The target was YhcF, a GntR-family DNA-binding transcriptional regulator from Dysgonomonas, and the sequence used may represent just one domain. Its binding site was a mostly helical, highly charged surface bordered by loops. The binder was a 114-residue nanobody.

Target sequence: MEFHKNKPIYLQIVDVISQKIVTKEWREETKIPTVKELAKELEVNHNTLMRSLELLQSEDVLMSKRGVGLFLTKDSYKNALDLMRRSFYENQVPEFFSTMNSLKITLGELIDLYKTNKRVSETSLI

Starting nanobody: QVQLVESGGGLVQAEGSLRLSCLVSGDVPIYATMGWYRQAPGKQREFVARIYPFGKTDYADSVRGRFTISKDNSKKTLYLQMGSLQPEDTAVYYCRLRGSGSYWGQGTQVTVSS

Residues were numbered sequentially along each chain, not by an antibody numbering scheme. All structures were computed, and every verdict on binding was a prediction from a modeled interface, not a measurement.

In the starting model, the binder's Tyr31 (CDR1) and Phe54 (CDR2) lay against the target's Tyr89, while Thr33 and Tyr52 met the target's Asp82. The binder's Arg50 hydrogen-bonded to Asn79 and its Asp58 formed a salt bridge with Lys78. From CDR3, Arg96 and Arg98 reached toward the target's acidic Glu59 and Asp60. Each candidate was built on the best design so far, called the current lead, and compared with it.

The first candidate, K56E in CDR2, was predicted to improve binding. Neither the lysine nor the glutamate held a steady contact with the target, although the binder's Arg50 gained a salt bridge to the target's Asp75. The charge reversal may have suited the target's lysines at this site, but no direct contact explained the result. This candidate became the current lead.

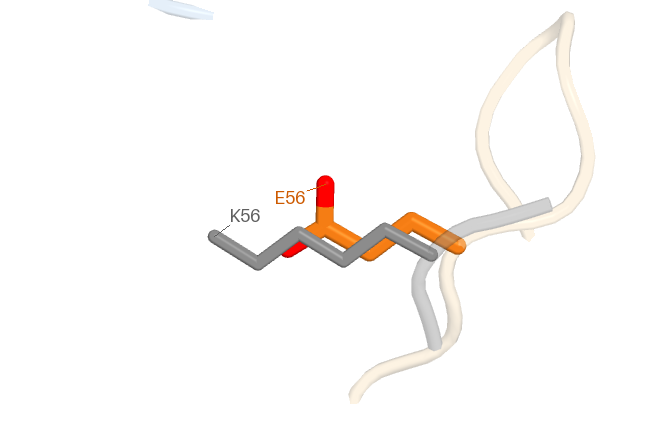
K56E, with no target residue close enough to draw; close-ups show the old side chain in gray, the new one in orange and target residues in blue. These views use one predicted model apiece and draw its polar contacts as dashes; a bond that most other predictions lack is treated as absent in the text.

Y31R in CDR1 was predicted to be severely damaging. The binder's tyrosine had rested against the target's Tyr89, and with arginine the complex could no longer be modeled with confidence. A flexible, charged side chain was probably a poor stand-in for a ring that packed against another ring.

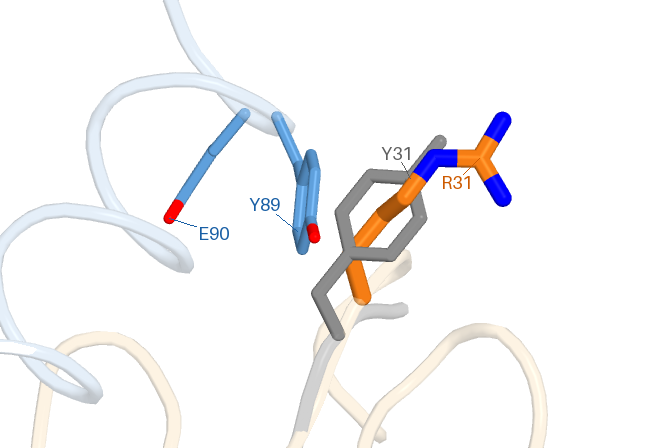
Y31R, shown with the target's Tyr89 and Glu90.

With R50D and F54V together in CDR2, predicted binding was greatly reduced. The binder's Arg50 had engaged the target's Asp75 and Asn79, and Phe54 had touched Tyr89. No reliable arrangement emerged for the variant. Aspartate could have repelled Asp75, and valine offered less packing surface, but their effects could not be separated.

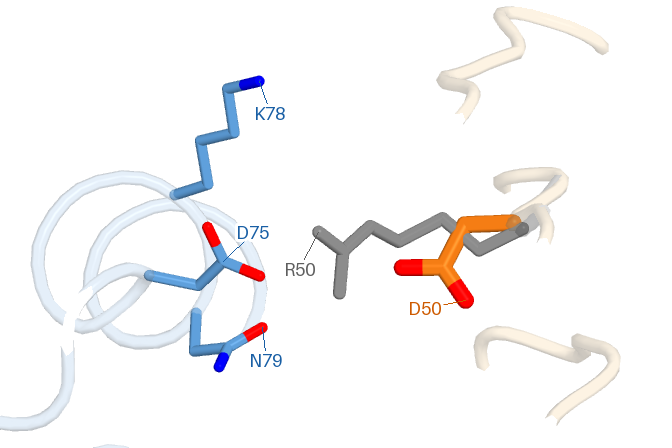
R50D, with the variant laid onto the earlier design's pose, near the target's Asp75, Lys78 and Asn79.

The candidate carrying Y31W and R50Y was expected to be a much weaker binder. Its placement on the target was uncertain, so no new contacts could be assigned. Tryptophan kept an aromatic ring where the binder had met the target's Tyr89, though a bulkier one, while tyrosine at position 50 lacked the charge that had paired with Asp75. Either could have been responsible.

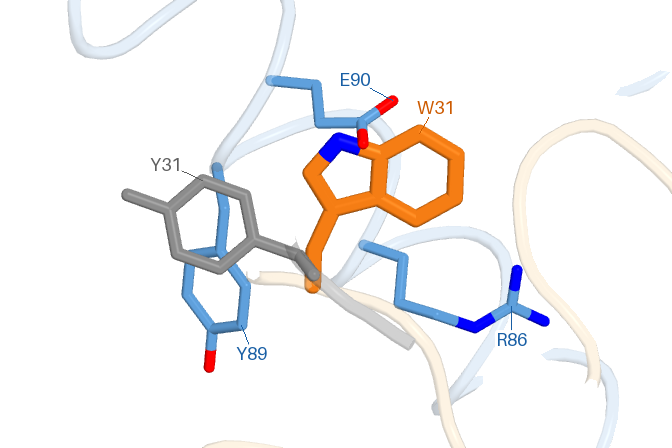
Y31W, with the variant laid onto the earlier design's pose, near the target's Arg86, Tyr89 and Glu90.

Y31Q combined with R98Q was predicted to impair binding sharply. In the current lead, the binder's Tyr31 touched the target's Tyr89, and Arg98 made a salt bridge to Asp60 and a hydrogen bond to Asn79. Glutamine can form hydrogen bonds but supplies neither a ring nor a charge, which may explain why no trustworthy complex was found.

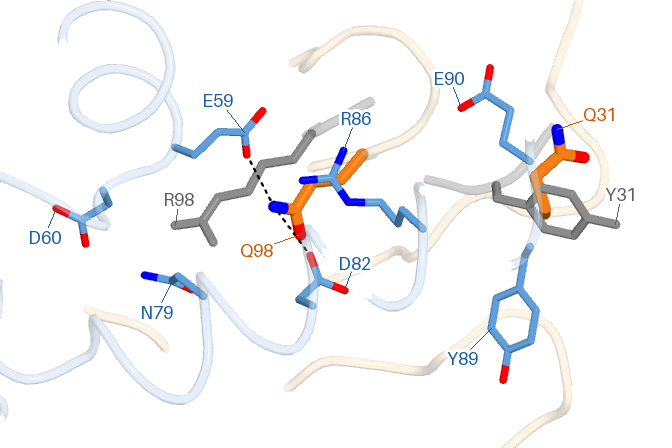
R98Q and Y31Q, shown with the target's Glu59, Asp60, Asn79, Asp82, Arg86, Tyr89 and Glu90.

For Y31N alone, predicted binding fell steeply. Once more, replacing the ring that lay against the target's Tyr89 left the model without a dependable binding mode. Because asparagine is neutral, this suggested that the earlier trouble with arginine went beyond its charge and involved the loss of tyrosine itself.

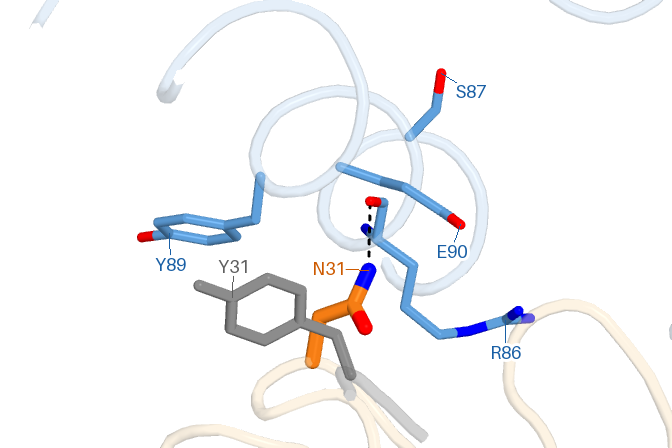
Y31N, shown with the target's Arg86, Ser87, Tyr89 and Glu90.

D58S in CDR2 was predicted to be advantageous. The binder's aspartate had packed and formed a salt bridge with the target's Lys78, whereas serine hydrogen-bonded to Asp75. Elsewhere, the binder's Tyr37 and Arg50 gained polar contacts with Asp60, and Tyr52 settled against Lys78, although Thr33 stopped packing against Asp82. A small, neutral hydroxyl group apparently fitted beside Asp75 well enough to be worth giving up a salt bridge. The candidate became the current lead.

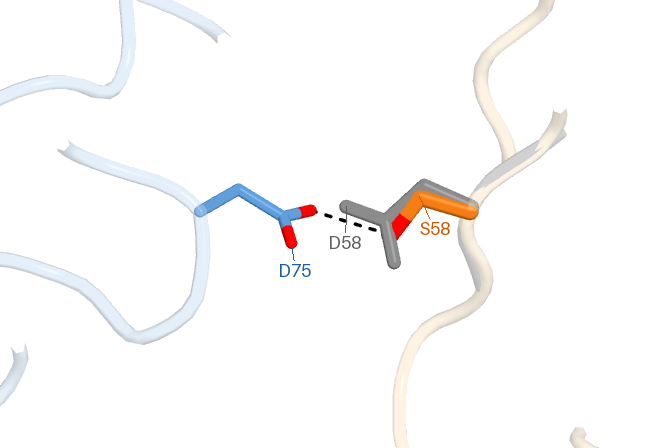
D58S, with the old binder laid onto the new pose, beside the target's Asp75.

S58E, at the same position, was expected to give a weaker binder. Glutamate restored the salt bridge to the target's Lys78 but gave up serine's hydrogen bond to Asp75. The binder also lost the links from Tyr37 and Arg50 to Asp60, and from Arg50 to Asp75. An attractive charge pair thus seemed to come at the expense of the surrounding polar network.

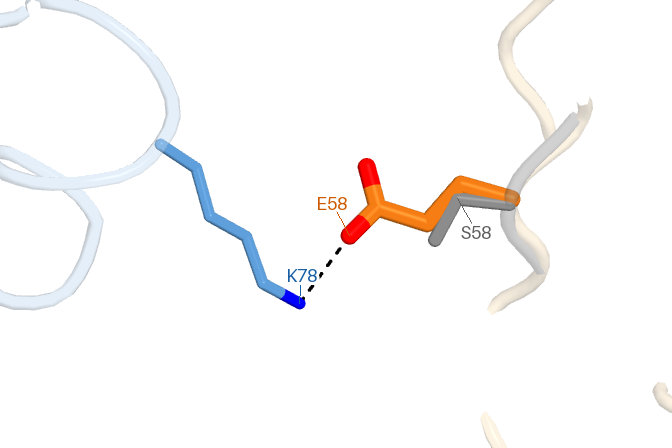
S58E, with the old binder laid onto the new pose, beside the target's Lys78.

Predicted binding was reduced by Y52R together with Y59R, both in CDR2. The binder's Arg52 kept the tyrosine's contacts with the target's Lys78, Asn79 and Asp82 and added a salt bridge to Asp82. Arg59 only grazed the target's Lys74, where the binder's backbone had made a hydrogen bond. CDR1 gained contacts with Tyr89 and Glu90, but the binder's Thr33 and Arg98 lost hydrogen bonds and Ser100 left Glu90. Added positive charge near the target's lysines may have outweighed the gains.

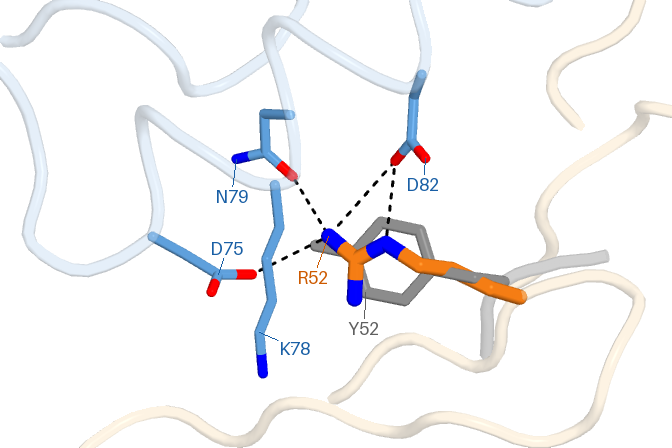
Y52R, shown with the target's Asp75, Lys78, Asn79 and Asp82.

The CDR3 pair R98I and G99R was predicted to be highly damaging. The binder's Arg98 had bound the target's Glu59 through both a salt bridge and a backbone hydrogen bond, and the backbone of Gly99 had bonded to Arg86. The variant could not be placed convincingly. Isoleucine could not reproduce arginine's polar contacts, and moving the positive charge one position along may have brought it up against Arg86.

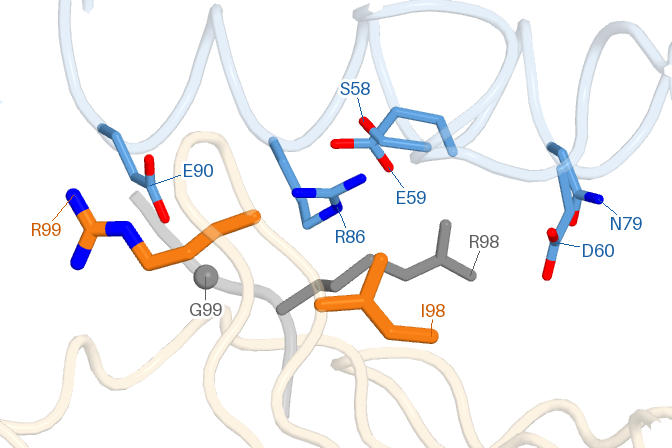
R98I and G99R, shown with the target's Ser58, Glu59, Asp60, Asn79, Arg86 and Glu90.

P53A with F54W, in CDR2, was expected to make a stronger binder. Position 53 remained marginal, with proline brushing the target's Asp82 and alanine brushing Arg85. The binder's Phe54 by now only skimmed Arg85, but tryptophan spread across Lys78, Leu81, Asp82 and Arg85. Its broad ring plausibly suited the leucine and the hydrocarbon stems of those charged residues, though removing proline may also have helped.

Elsewhere, the binder's Tyr31 gained packing and a hydrogen bond with the target's Glu90, and Thr33 packed against Asp82 again. The binder's Glu56 lost contacts it had acquired with Lys78, and Gly99 lost its bond to Arg86. Both substitutions passed into the current lead.

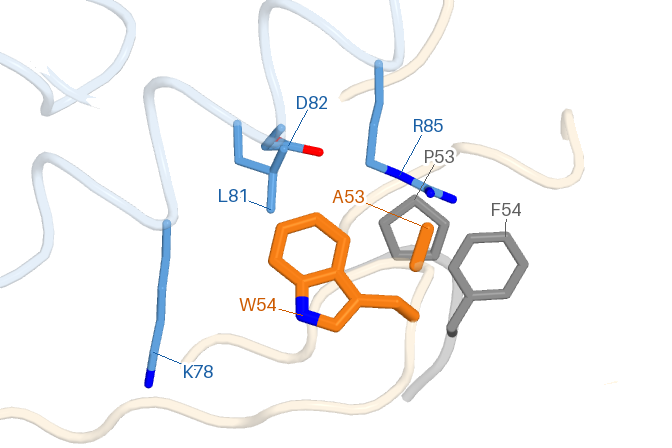
F54W and P53A, shown with the target's Lys78, Leu81, Asp82 and Arg85.

Y52H and R98G together were predicted to impair binding. The binder's histidine still lay against the target's Lys78, Asn79 and Asp82, but lacked tyrosine's hydrogen bond to Asn79. Glycine abandoned Arg98's salt bridges to the target's Glu59 and Asp60 and made only glancing contact with Arg86. Relieving the like-charge approach to Arg86 and regaining Glu56's contact with Lys78 apparently did not make up for these losses.

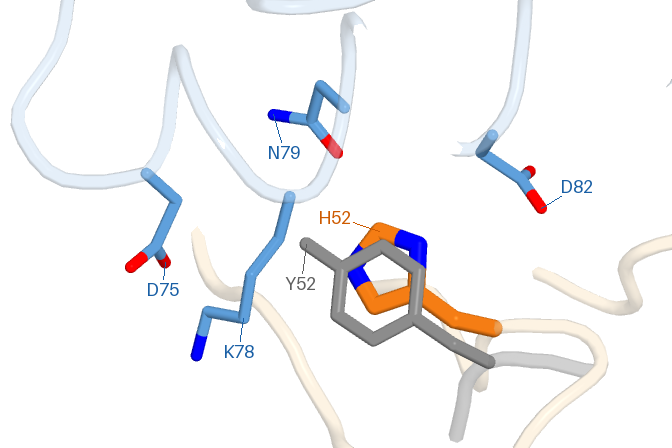
Y52H, shown with the target's Asp75, Lys78, Asn79 and Asp82.

With Y59D in CDR2 and R96Y in CDR3, predicted binding was improved. The binder's position 59 kept its backbone hydrogen bond to the target's Lys74. Arg96 had bonded to the backbone of the target's Ser58, whereas Tyr96 had no consistent partner. The binder's Glu56 gained packing against Lys78, but Thr33 and Tyr52 lost some packing and Arg98 lost its salt bridge to Asp60. These contacts did not explain the gain, although an acid near Lys74 might have helped electrostatically. The pair was carried forward as the current lead.

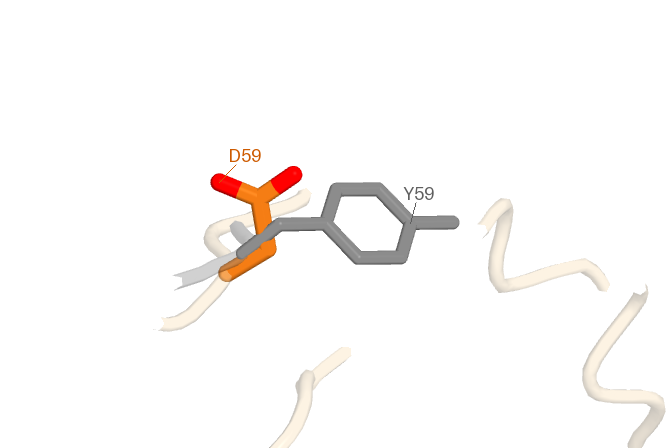
Y59D, with no target residue close enough to draw.

The candidate with Y31S and A53D was expected to be a far weaker binder. The binder's Tyr31 had covered the target's Arg86, Tyr89 and Glu90 and hydrogen-bonded to Glu90, while serine reached only Tyr89. Asp53 turned alanine's faint contact with Arg85 into a salt bridge, and Gly99 regained its bond to Arg86, but Glu56 left Lys78. Given the earlier substitutions at position 31, losing the ring was the likelier cause.

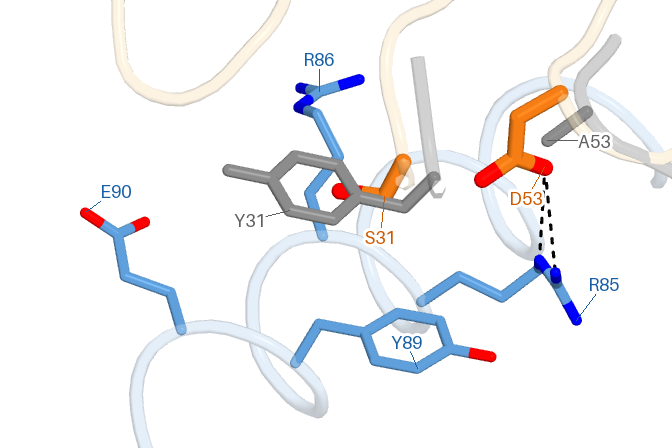
Y31S and A53D, shown with the target's Arg85, Arg86, Tyr89 and Glu90.

A53N plus S58D was predicted to impair binding substantially. The binder's Asn53 made a hydrogen bond to the target's Arg85, which alanine had scarcely reached. Asp58 formed a salt bridge to Lys78 but pressed against the like-charged Asp75, serine's former partner. That repulsion fitted the earlier preference for serine over either acid, although a cost from Asn53 could not be excluded.

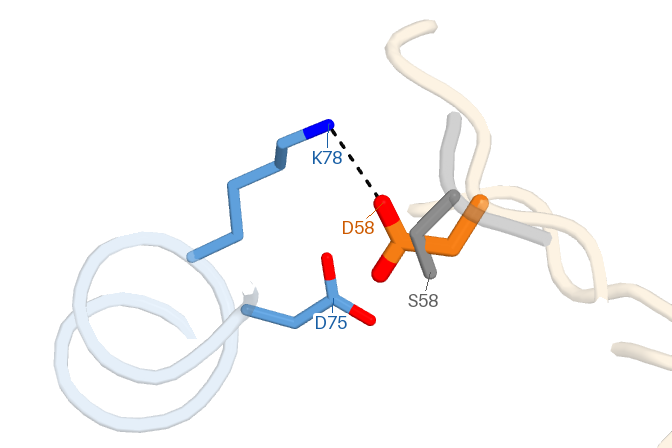
S58D, shown with the target's Asp75 and Lys78.

I30Q in CDR1, paired with E56V, was predicted to be damaging. The binder's Ile30 had leaned on the target's Tyr89, and glutamine found no lasting contact. Valine lay against Lys78 as glutamate had, but without a complementary charge. The loss could have come from reduced hydrophobic packing, weaker charge attraction or both.

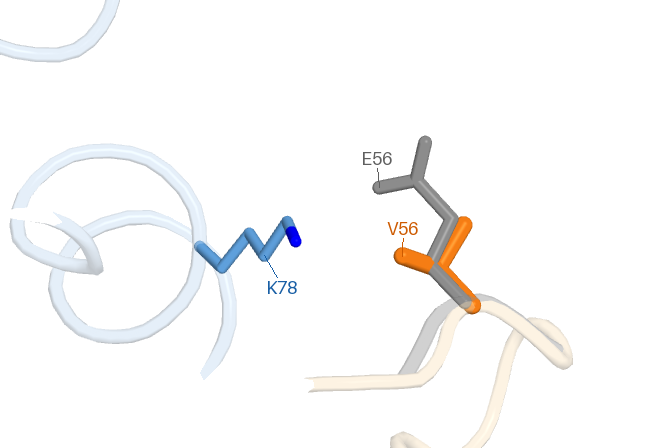
E56V, beside the target's Lys78.

D59S with the CDR3 substitution S100D was predicted to be tolerated, leaving binding essentially unchanged. The binder's position 59 kept its hydrogen bond to the target's Lys74, as might be expected for a bond made by the backbone. Position 100 remained at the fringe of Glu90, and Glu56 lost its packing against Lys78. The acid at position 59 therefore seemed dispensable, and the current lead was kept.

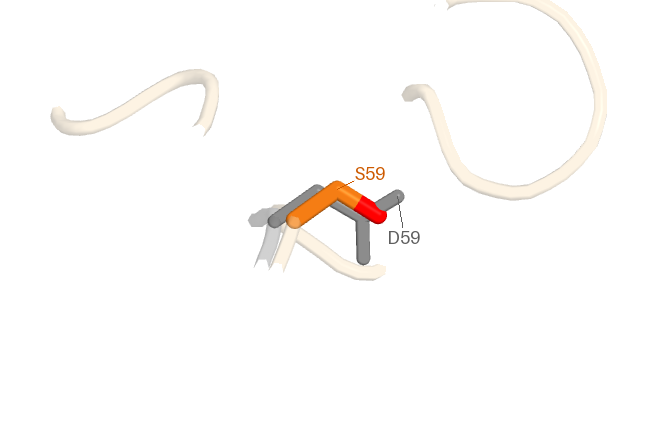
D59S, with no target residue close enough to draw.

Predicted binding was reduced when Y31R was combined with S100N. The binder's Arg31 held none of tyrosine's contacts with the target's Arg86, Tyr89 and Glu90, while Ile30 lost Tyr89 and Glu56 lost Lys78. Asn100 gained a hydrogen bond to Glu90, which serine had only brushed, and the binder's Thr33, Tyr52 and Arg98 recovered contacts. Those gains, or the accumulated substitutions, may have made the setback milder than for Y31R alone.

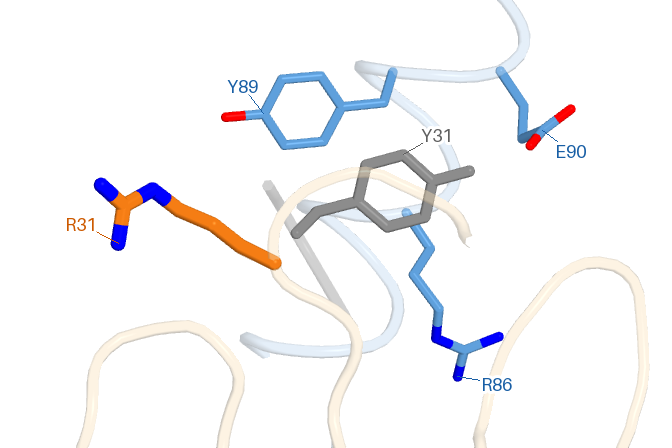
Y31R, shown with the target's Arg86, Tyr89 and Glu90.

W54G was predicted to be profoundly damaging. The binder's tryptophan had covered the target's Lys78, Leu81, Asp82 and Arg85, and glycine made no stable contact. As a lone substitution, it gave direct evidence that the modeled interface relied on this side chain, probably for its packing, although glycine could also have loosened the loop.

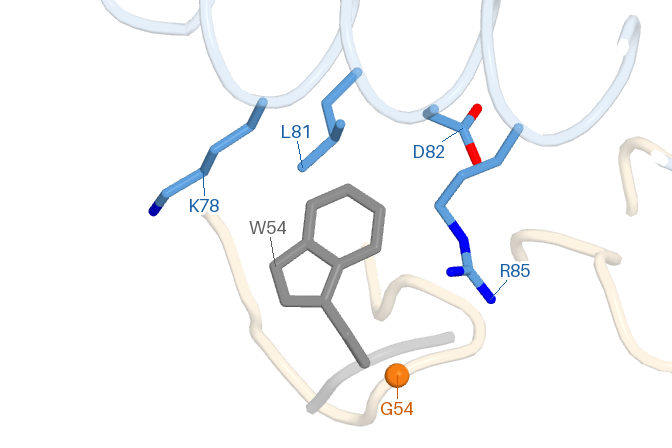
W54G, shown with the target's Lys78, Leu81, Asp82 and Arg85.

The best design overall was the one reached with Y59D and R96Y, which also carried K56E, D58S, P53A and F54W. It was expected to be a far stronger binder than the starting nanobody, and its interface was modeled with confidence.

Final nanobody: QVQLVESGGGLVQAEGSLRLSCLVSGDVPIYATMGWYRQAPGKQREFVARIYAWGETSDADSVRGRFTISKDNSKKTLYLQMGSLQPEDTAVYYCYLRGSGSYWGQGTQVTVSS

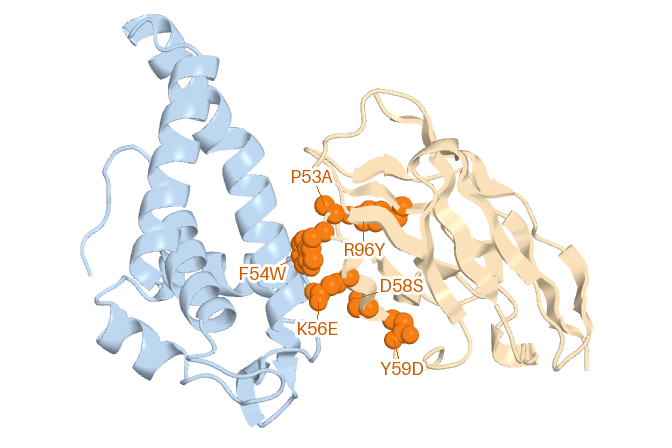
The whole final complex, with the target in pale blue, the binder in pale orange and side chains that differ from the start as orange spheres.

Taken together, the predictions favored a binder with aromatic anchors on this charged surface. These were tyrosine at position 31, against the target's Arg86, Tyr89 and Glu90, and tryptophan at 54, over Lys78, Leu81, Asp82 and Arg85. They also favored a small, neutral hydrogen-bond donor at binder position 58, facing Asp75, and glutamate over lysine at 56, near Lys78.

On less direct evidence, since these positions changed only in pairs, the predictions favored keeping the binder's Arg50 and Arg98 opposite the target's Asp60 and Glu59, Tyr52 against Lys78, Asn79 and Asp82, and the hydrophobic Ile30 beside Tyr89. The binder's Thr33, never varied, hydrogen-bonded to Asp82, while positions 59 and 100 appeared more permissive. The models argued against replacing Tyr31, shrinking the side chain at 54, placing an acid at 58, or accepting a new salt bridge at the cost of the packing and hydrogen bonds around it.